# Fitting a minibinder to a PepSY domain-containing protein

Our target was a PepSY domain-containing protein from Acidobacterium capsulatum: MKIQFNTLATASLALALAAGVSYAQEVHIPFSQLPPAVQQAVQQQKSHGATVRGYVSDRENGRTEYEVETIRHGMTRDISIDAAGHVLEVEQQVPLSQVPAAAKAAIQKGAAGGHLIRVEKVTSSMSSEVAYEAGIRAHGRYHEVRVHPDGSPAPESD

We started from this 93-residue minibinder: MPEDEGFLRQLRDMARKGSGRQARRKFRGAVTAAVRTLAEIEAEVGPERLAEQFSEEEKADARELLRFFAANPYRAESDDARAFIAYLRIIVR

Computed backbone of the complex, before any changes:
């Protein structure tokens, strides 16, 4: 059987750019294609009761980053890791009841007139500050509110 | 114009621009929101009348999103993405 299109990465990117329907930076990969340090992190998540939903490799700025997508007790935890095993970012779904009061108030204010979809606690190696990010559905559209624990606005760190 | 700013156009625009981890996360959140909106519409009008709720422009956006998911099967694997794709197929009939 041939699923190849082994030139598909290049051909798919060209077709995707012309059609506007995809980008070739992301590849869903099996566990065996993860670097050893990333494999160890996956084993730690599984030993703590998390179910792995998948692994993504993602090329950014000339480097490959890996995302380990997990779920435990109905809450997602997505971990971005470099090839050497350095954790770059953790996005942990949390119930609103576990959000600090000031951040919760800011999120609820931002969700006024709409519906709160989910809240995530975001921890990044590039910042000592945690952020809370809420997905909101309002007026037929999706948007996000991002705040520090004290409720002040937290800009996205790109 | 609410229809011009609706969830199908938003998702189409996200699919066209998306790259990297944050774009992926925002797209997933938008898919979840769209599924909840579609479920509310379906509950109100019934599945037989769901497609009638959408303009030809919105159906065109839905067709583009179906092509996007066909080209990006890893984006189609979650429960929300599967539910969304099922709704998209109804919308374009």

The site was a largely acidic set of strands and loops. Arginines and a lysine on the binder's second helix formed salt bridges there, and farther along, that helix lay against the target's I117, R137 and Y142. The binder's N-terminal end met the target around R141, while its later helices reached the target loop from V21 to H28.

All structures here were computed, and each edit's effect was inferred from those predictions, with nothing measured. Each candidate made two edits to the running best and was compared with it.

## The surface around the target's Y142

Let's begin with A15V and A33P, a pair predicted to be very harmful. No reliable pose emerged. Binder A15 had made no lasting contact, whereas A33 had rested on the target's I117, R137 and Y142. Proline lacks the backbone hydrogen a helix needs, so I suspect it disrupted helix 2.

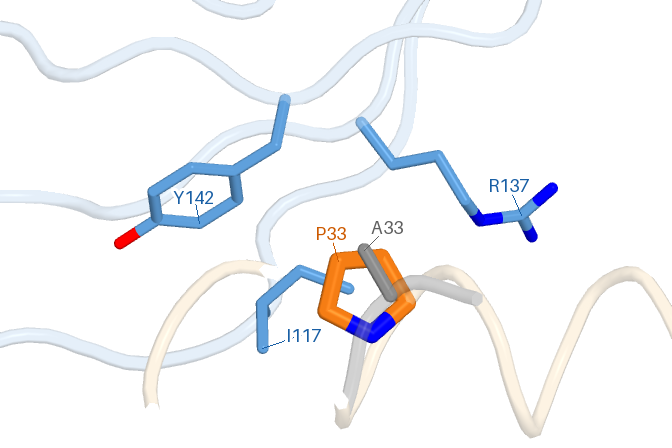
A33P overlaid on the earlier pose beside target I117, R137 and Y142, with the old side chain gray, the new one orange and target residues blue. Throughout, dashed lines are the polar contacts of just the one model drawn; the text follows the consensus of the predictions, so the two can differ.

Next came G29N with Y74D, and the prediction was of great harm. Binder G29 had only grazed the target's Y142; asparagine pressed against it and hydrogen-bonded to target R118. Aspartate at 74 hydrogen-bonded to target H28 but lost the tyrosine's contact with E26. The pose shifted, bringing binder R28 near the target's R53, a like charge that may have offset the new bonds.

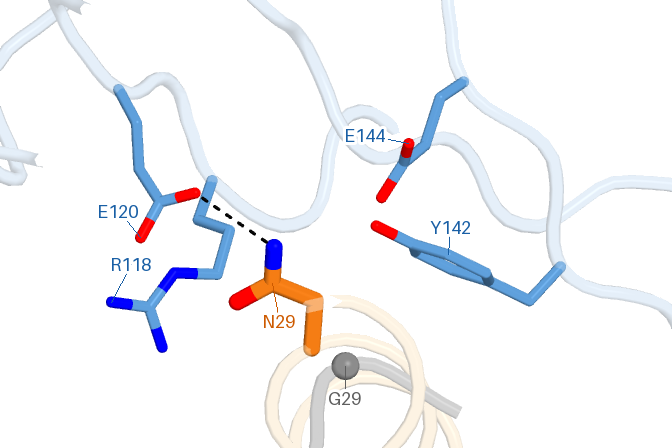
G29N with target R118, E120, Y142 and E144.

Q10N and K26H were also predicted to be severely harmful, and their pose was uncertain. Binder Q10 had lain against the target's R141 and Y142, hydrogen-bonding to the latter's backbone, and K26 had formed a salt bridge with target E156. Asparagine is shorter and histidine mostly uncharged, so either could have weakened an attachment.

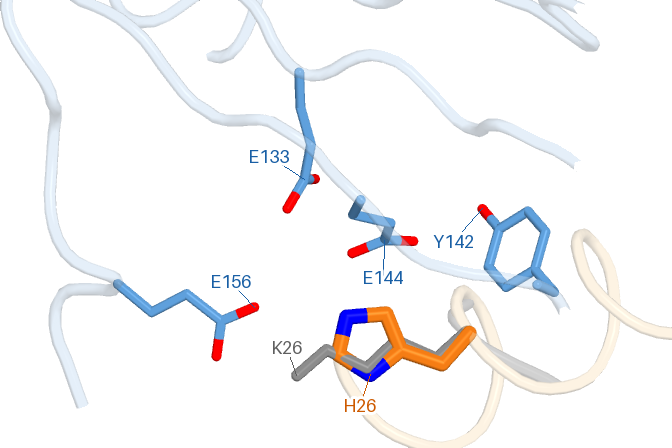
K26H overlaid on the earlier pose, near target E133, Y142, E144 and E156.

Combining A33E with F68Y gave a strongly harmful prediction. The glutamate kept alanine's neighbors, but the binder shifted, and its T32 and R36 left the target's I117. Tyrosine at 68 lost phenylalanine's contact with target V21. A long, charged side chain may fit poorly at 33, though either edit could have moved the binder.

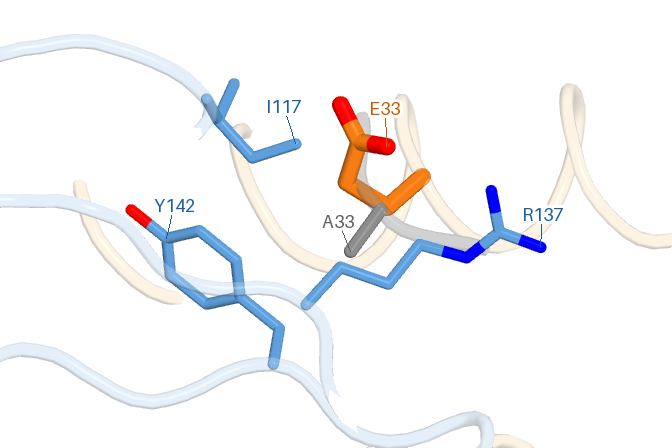
A33E beside target I117, R137 and Y142.

What about G29V with R67M? This candidate was predicted to be very harmful. Binder position 67 had no steady contact before or after, while valine at 29 touched the target's I117 and R118 as well as Y142. Extra contact need not mean a better fit: valine may have crowded a spot where glycine let the helix sit close.

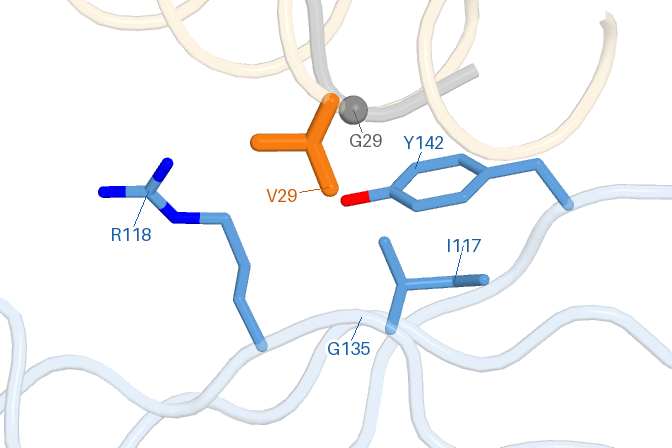
G29V among target I117, R118, G135 and Y142.

For E5P with G29A, the model again predicted substantial harm and found no dependable pose. Binder E5 had made a backbone hydrogen bond to the target's R141, which proline's rigidity might disturb. Alanine added just a methyl group at 29, yet all three replacements there fared badly. That suggested little room, although each came with a second edit.

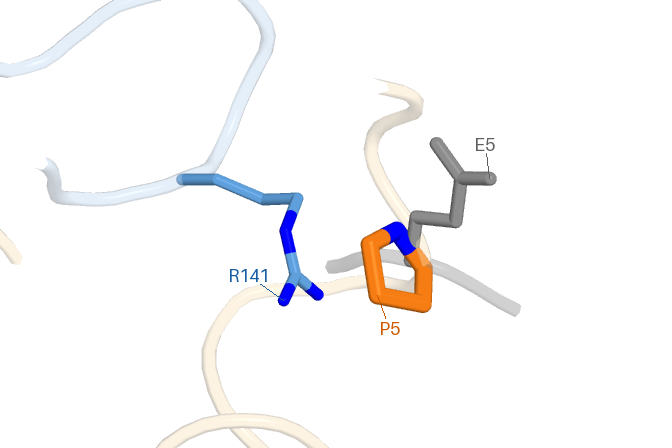
E5P overlaid on the earlier pose next to target R141.

## The edges of the interface

R36L and Y74G were predicted to be very helpful, and this candidate became the running best. Binder R36 had lain against the target's I117; leucine lay against R137 instead, removing a positive charge near that arginine. Glycine at 74 gave up tyrosine's packing on target E26 and H28, only brushing the latter.

Meanwhile binder S19 and A71 gained contacts with the target's Q25 and Y23, although A33 left I117. Losing the ring may have let the binder settle against that loop, but we could not divide the credit between the edits.

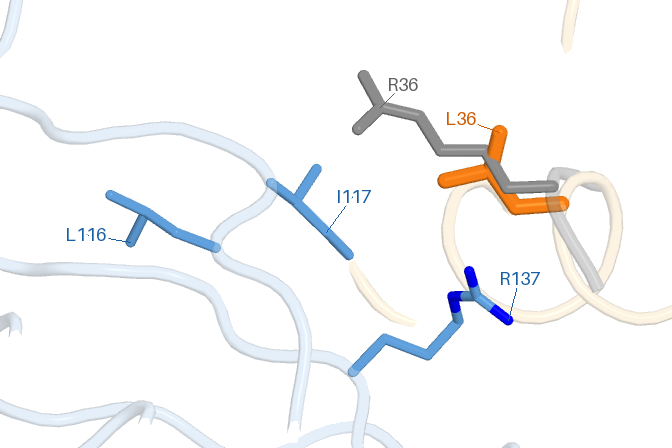
R36L with target L116, I117 and R137.

On that background, D4Y with Q22K was predicted to be helpful, and both edits were carried forward. Binder position 4 remained peripheral, skimming the target's R137, H139 and G140 in place of R141, while binder F7 gained packing on R141. Q22 had hydrogen-bonded to target S157; lysine bonded to that residue's backbone and lay against E156. A positive charge plausibly suited this acidic tail, though its effect was not isolated.

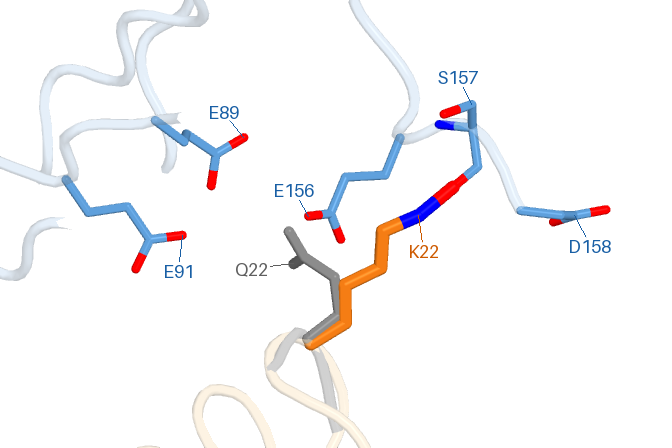
Q22K near target E89, E91, E156, S157 and D158.

## The acidic face and its neighboring loops

The prediction for R24L with F68M was harmful. Binder R24 had formed salt bridges with the target's E26, D58 and E67, whereas leucine merely leaned on E26. Methionine moved position 68's contact from target S22 to Y23. The lost charge seemed the likelier cause.

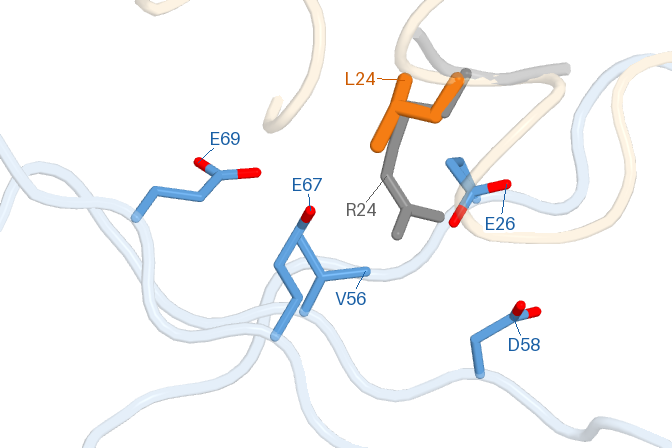
R24L with target E26, V56, D58, E67 and E69.

S19G together with E40P was likewise predicted to be harmful. Glycine surrendered serine's packing and hydrogen bond at the target's Q25, only grazing A24. Proline removed binder E40's salt bridge to target R137 and may have strained helix 2. Binder F68, A71 and N72 also lost contacts with the target's S22 and Y23.

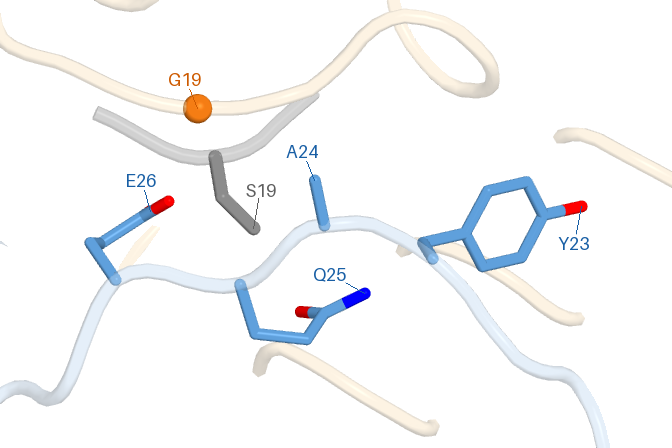
S19G beside target Y23, A24, Q25 and E26.

Then came Q10F and G18M, predicted to be highly harmful. Phenylalanine still lay against the target's R141 and Y142 but could not supply glutamine's hydrogen bond, and binder F7 left R141. Methionine at 18, like glycine, hardly met the target, although it may have restricted the binder's loop. Together with Q10N, this hinted that position 10 needed both reach and a polar tip.

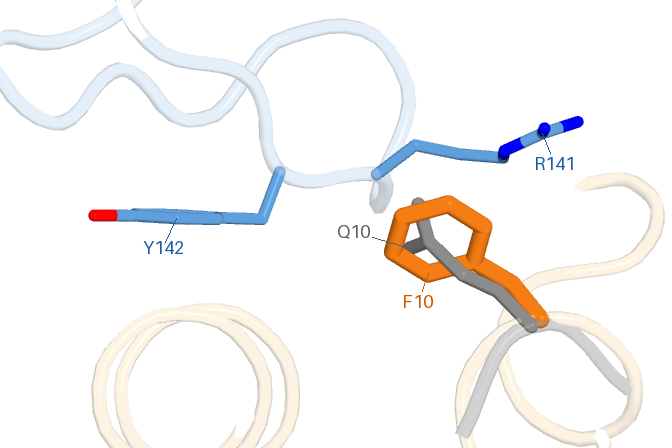
Q10F with target R141 and Y142, the old binder overlaid on the new pose.

With K26Y and F68M, the prediction was harmless, essentially a tie, so the running best stayed. Tyrosine traded lysine's salt bridges to the target's E144 and E156 for packing on Y142 and E144. That packing, and new salt bridges from binder R21 and K22, may have compensated. Methionine at 68 again touched target Y23 instead of S22, and its presence in this tie strengthened the case against R24L.

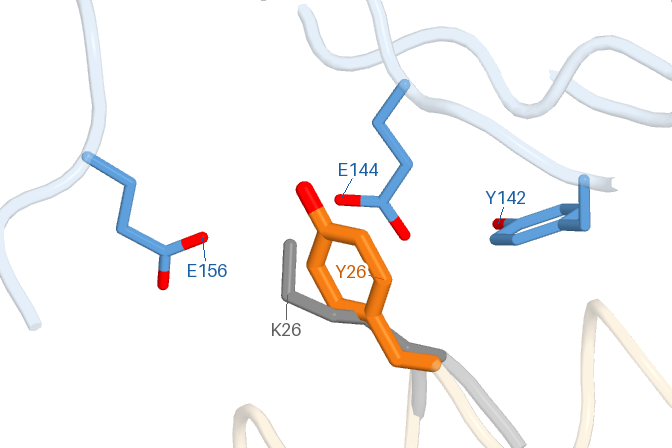
K26Y beside target Y142, E144 and E156.

K22Y paired with E64M was predicted to be harmful. Tyrosine stayed against the target's E156 and hydrogen-bonded to E89, but lost lysine's charge and its bond to the S157 backbone. Neither residue at binder position 64 made steady contact. The acidic surroundings may have preferred lysine, though the contacts alone did not settle it.

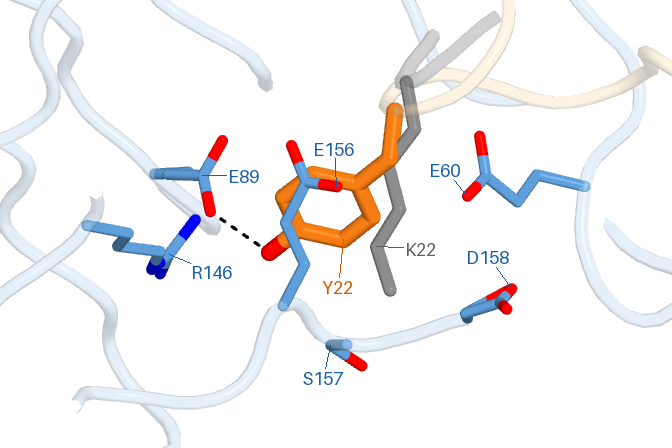
K22Y near target E89, E156, S157 and D158.

Harm was also the prediction for E40R with G74H. Arginine replaced the binder's salt bridge to target R137 with a like charge that made no lasting contact. Histidine packed on target H28, which glycine had only brushed. The pose shifted and binder A71 and N72 lost loop contacts, consistent with bulk at 74 getting in the way.

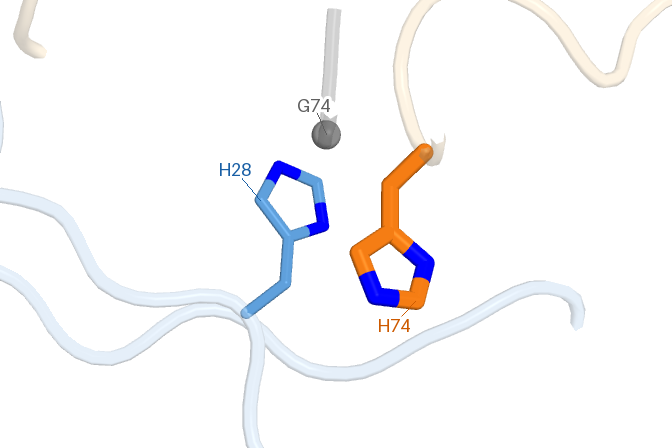
G74H next to target H28.

The pair R25Q and E40T was predicted to be very harmful. Binder R25 had formed salt bridges with the target's E91, E133, E144 and E156; glutamine kept only a hydrogen bond to E91. Threonine at 40 scarcely reached target R137. Both edits removed complementary charges, and I suspect the loss at 25 mattered more, because the other candidates lacking E40 suffered less.

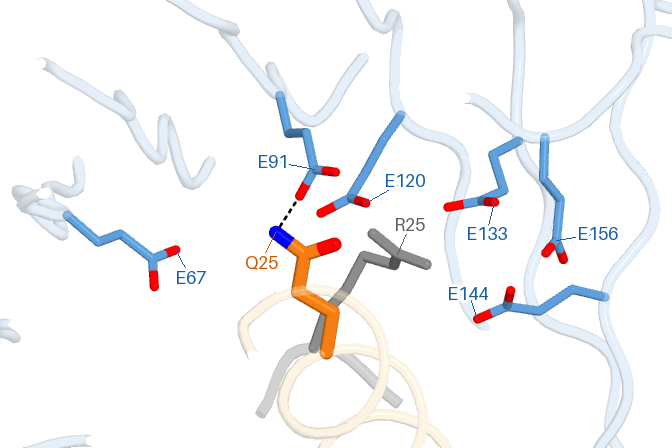
R25Q among target E91, E120, E133, E144 and E156.

## What this target asks of a binder

The best design overall carried D4Y, Q22K, R36L and Y74G, and had a confidently modelled interface predicted to be far better than the start: MPEYEGFLRQLRDMARKGSGRKARRKFRGAVTAAVLTLAEIEAEVGPERLAEQFSEEEKADARELLRFFAANPGRAESDDARAFIAYLRIIVR

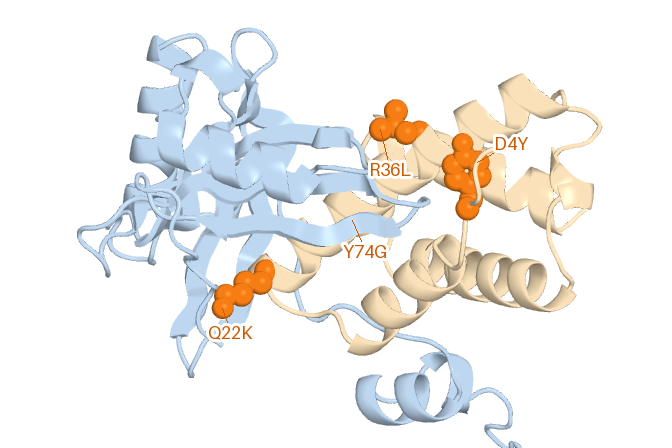
The final complex, with the target pale blue, the binder pale orange and side chains differing from the start shown as orange spheres.

So what did the predictions favor, bearing in mind that edits always came in pairs? Above all, they favored long, positive side chains on helix 2 facing the target's acids, especially binder R25 and R24. Binder R21 and R28 also formed salt bridges but were never varied. Lysine suited position 22, while 26 appeared to tolerate tyrosine.

Near the target's Y142, they favored small residues, binder G29 and A33, with Q10 supplying a hydrogen bond to the target backbone. Target R137 was best met by nonpolar L36 and acidic E40, and glycine at binder position 74 seemed to leave room for the target's loop from S22 to H28.

The predictions argued against prolines in helix 2, added bulk at 29, 33 or 74, and stripping the charge from 24, 25 or 40.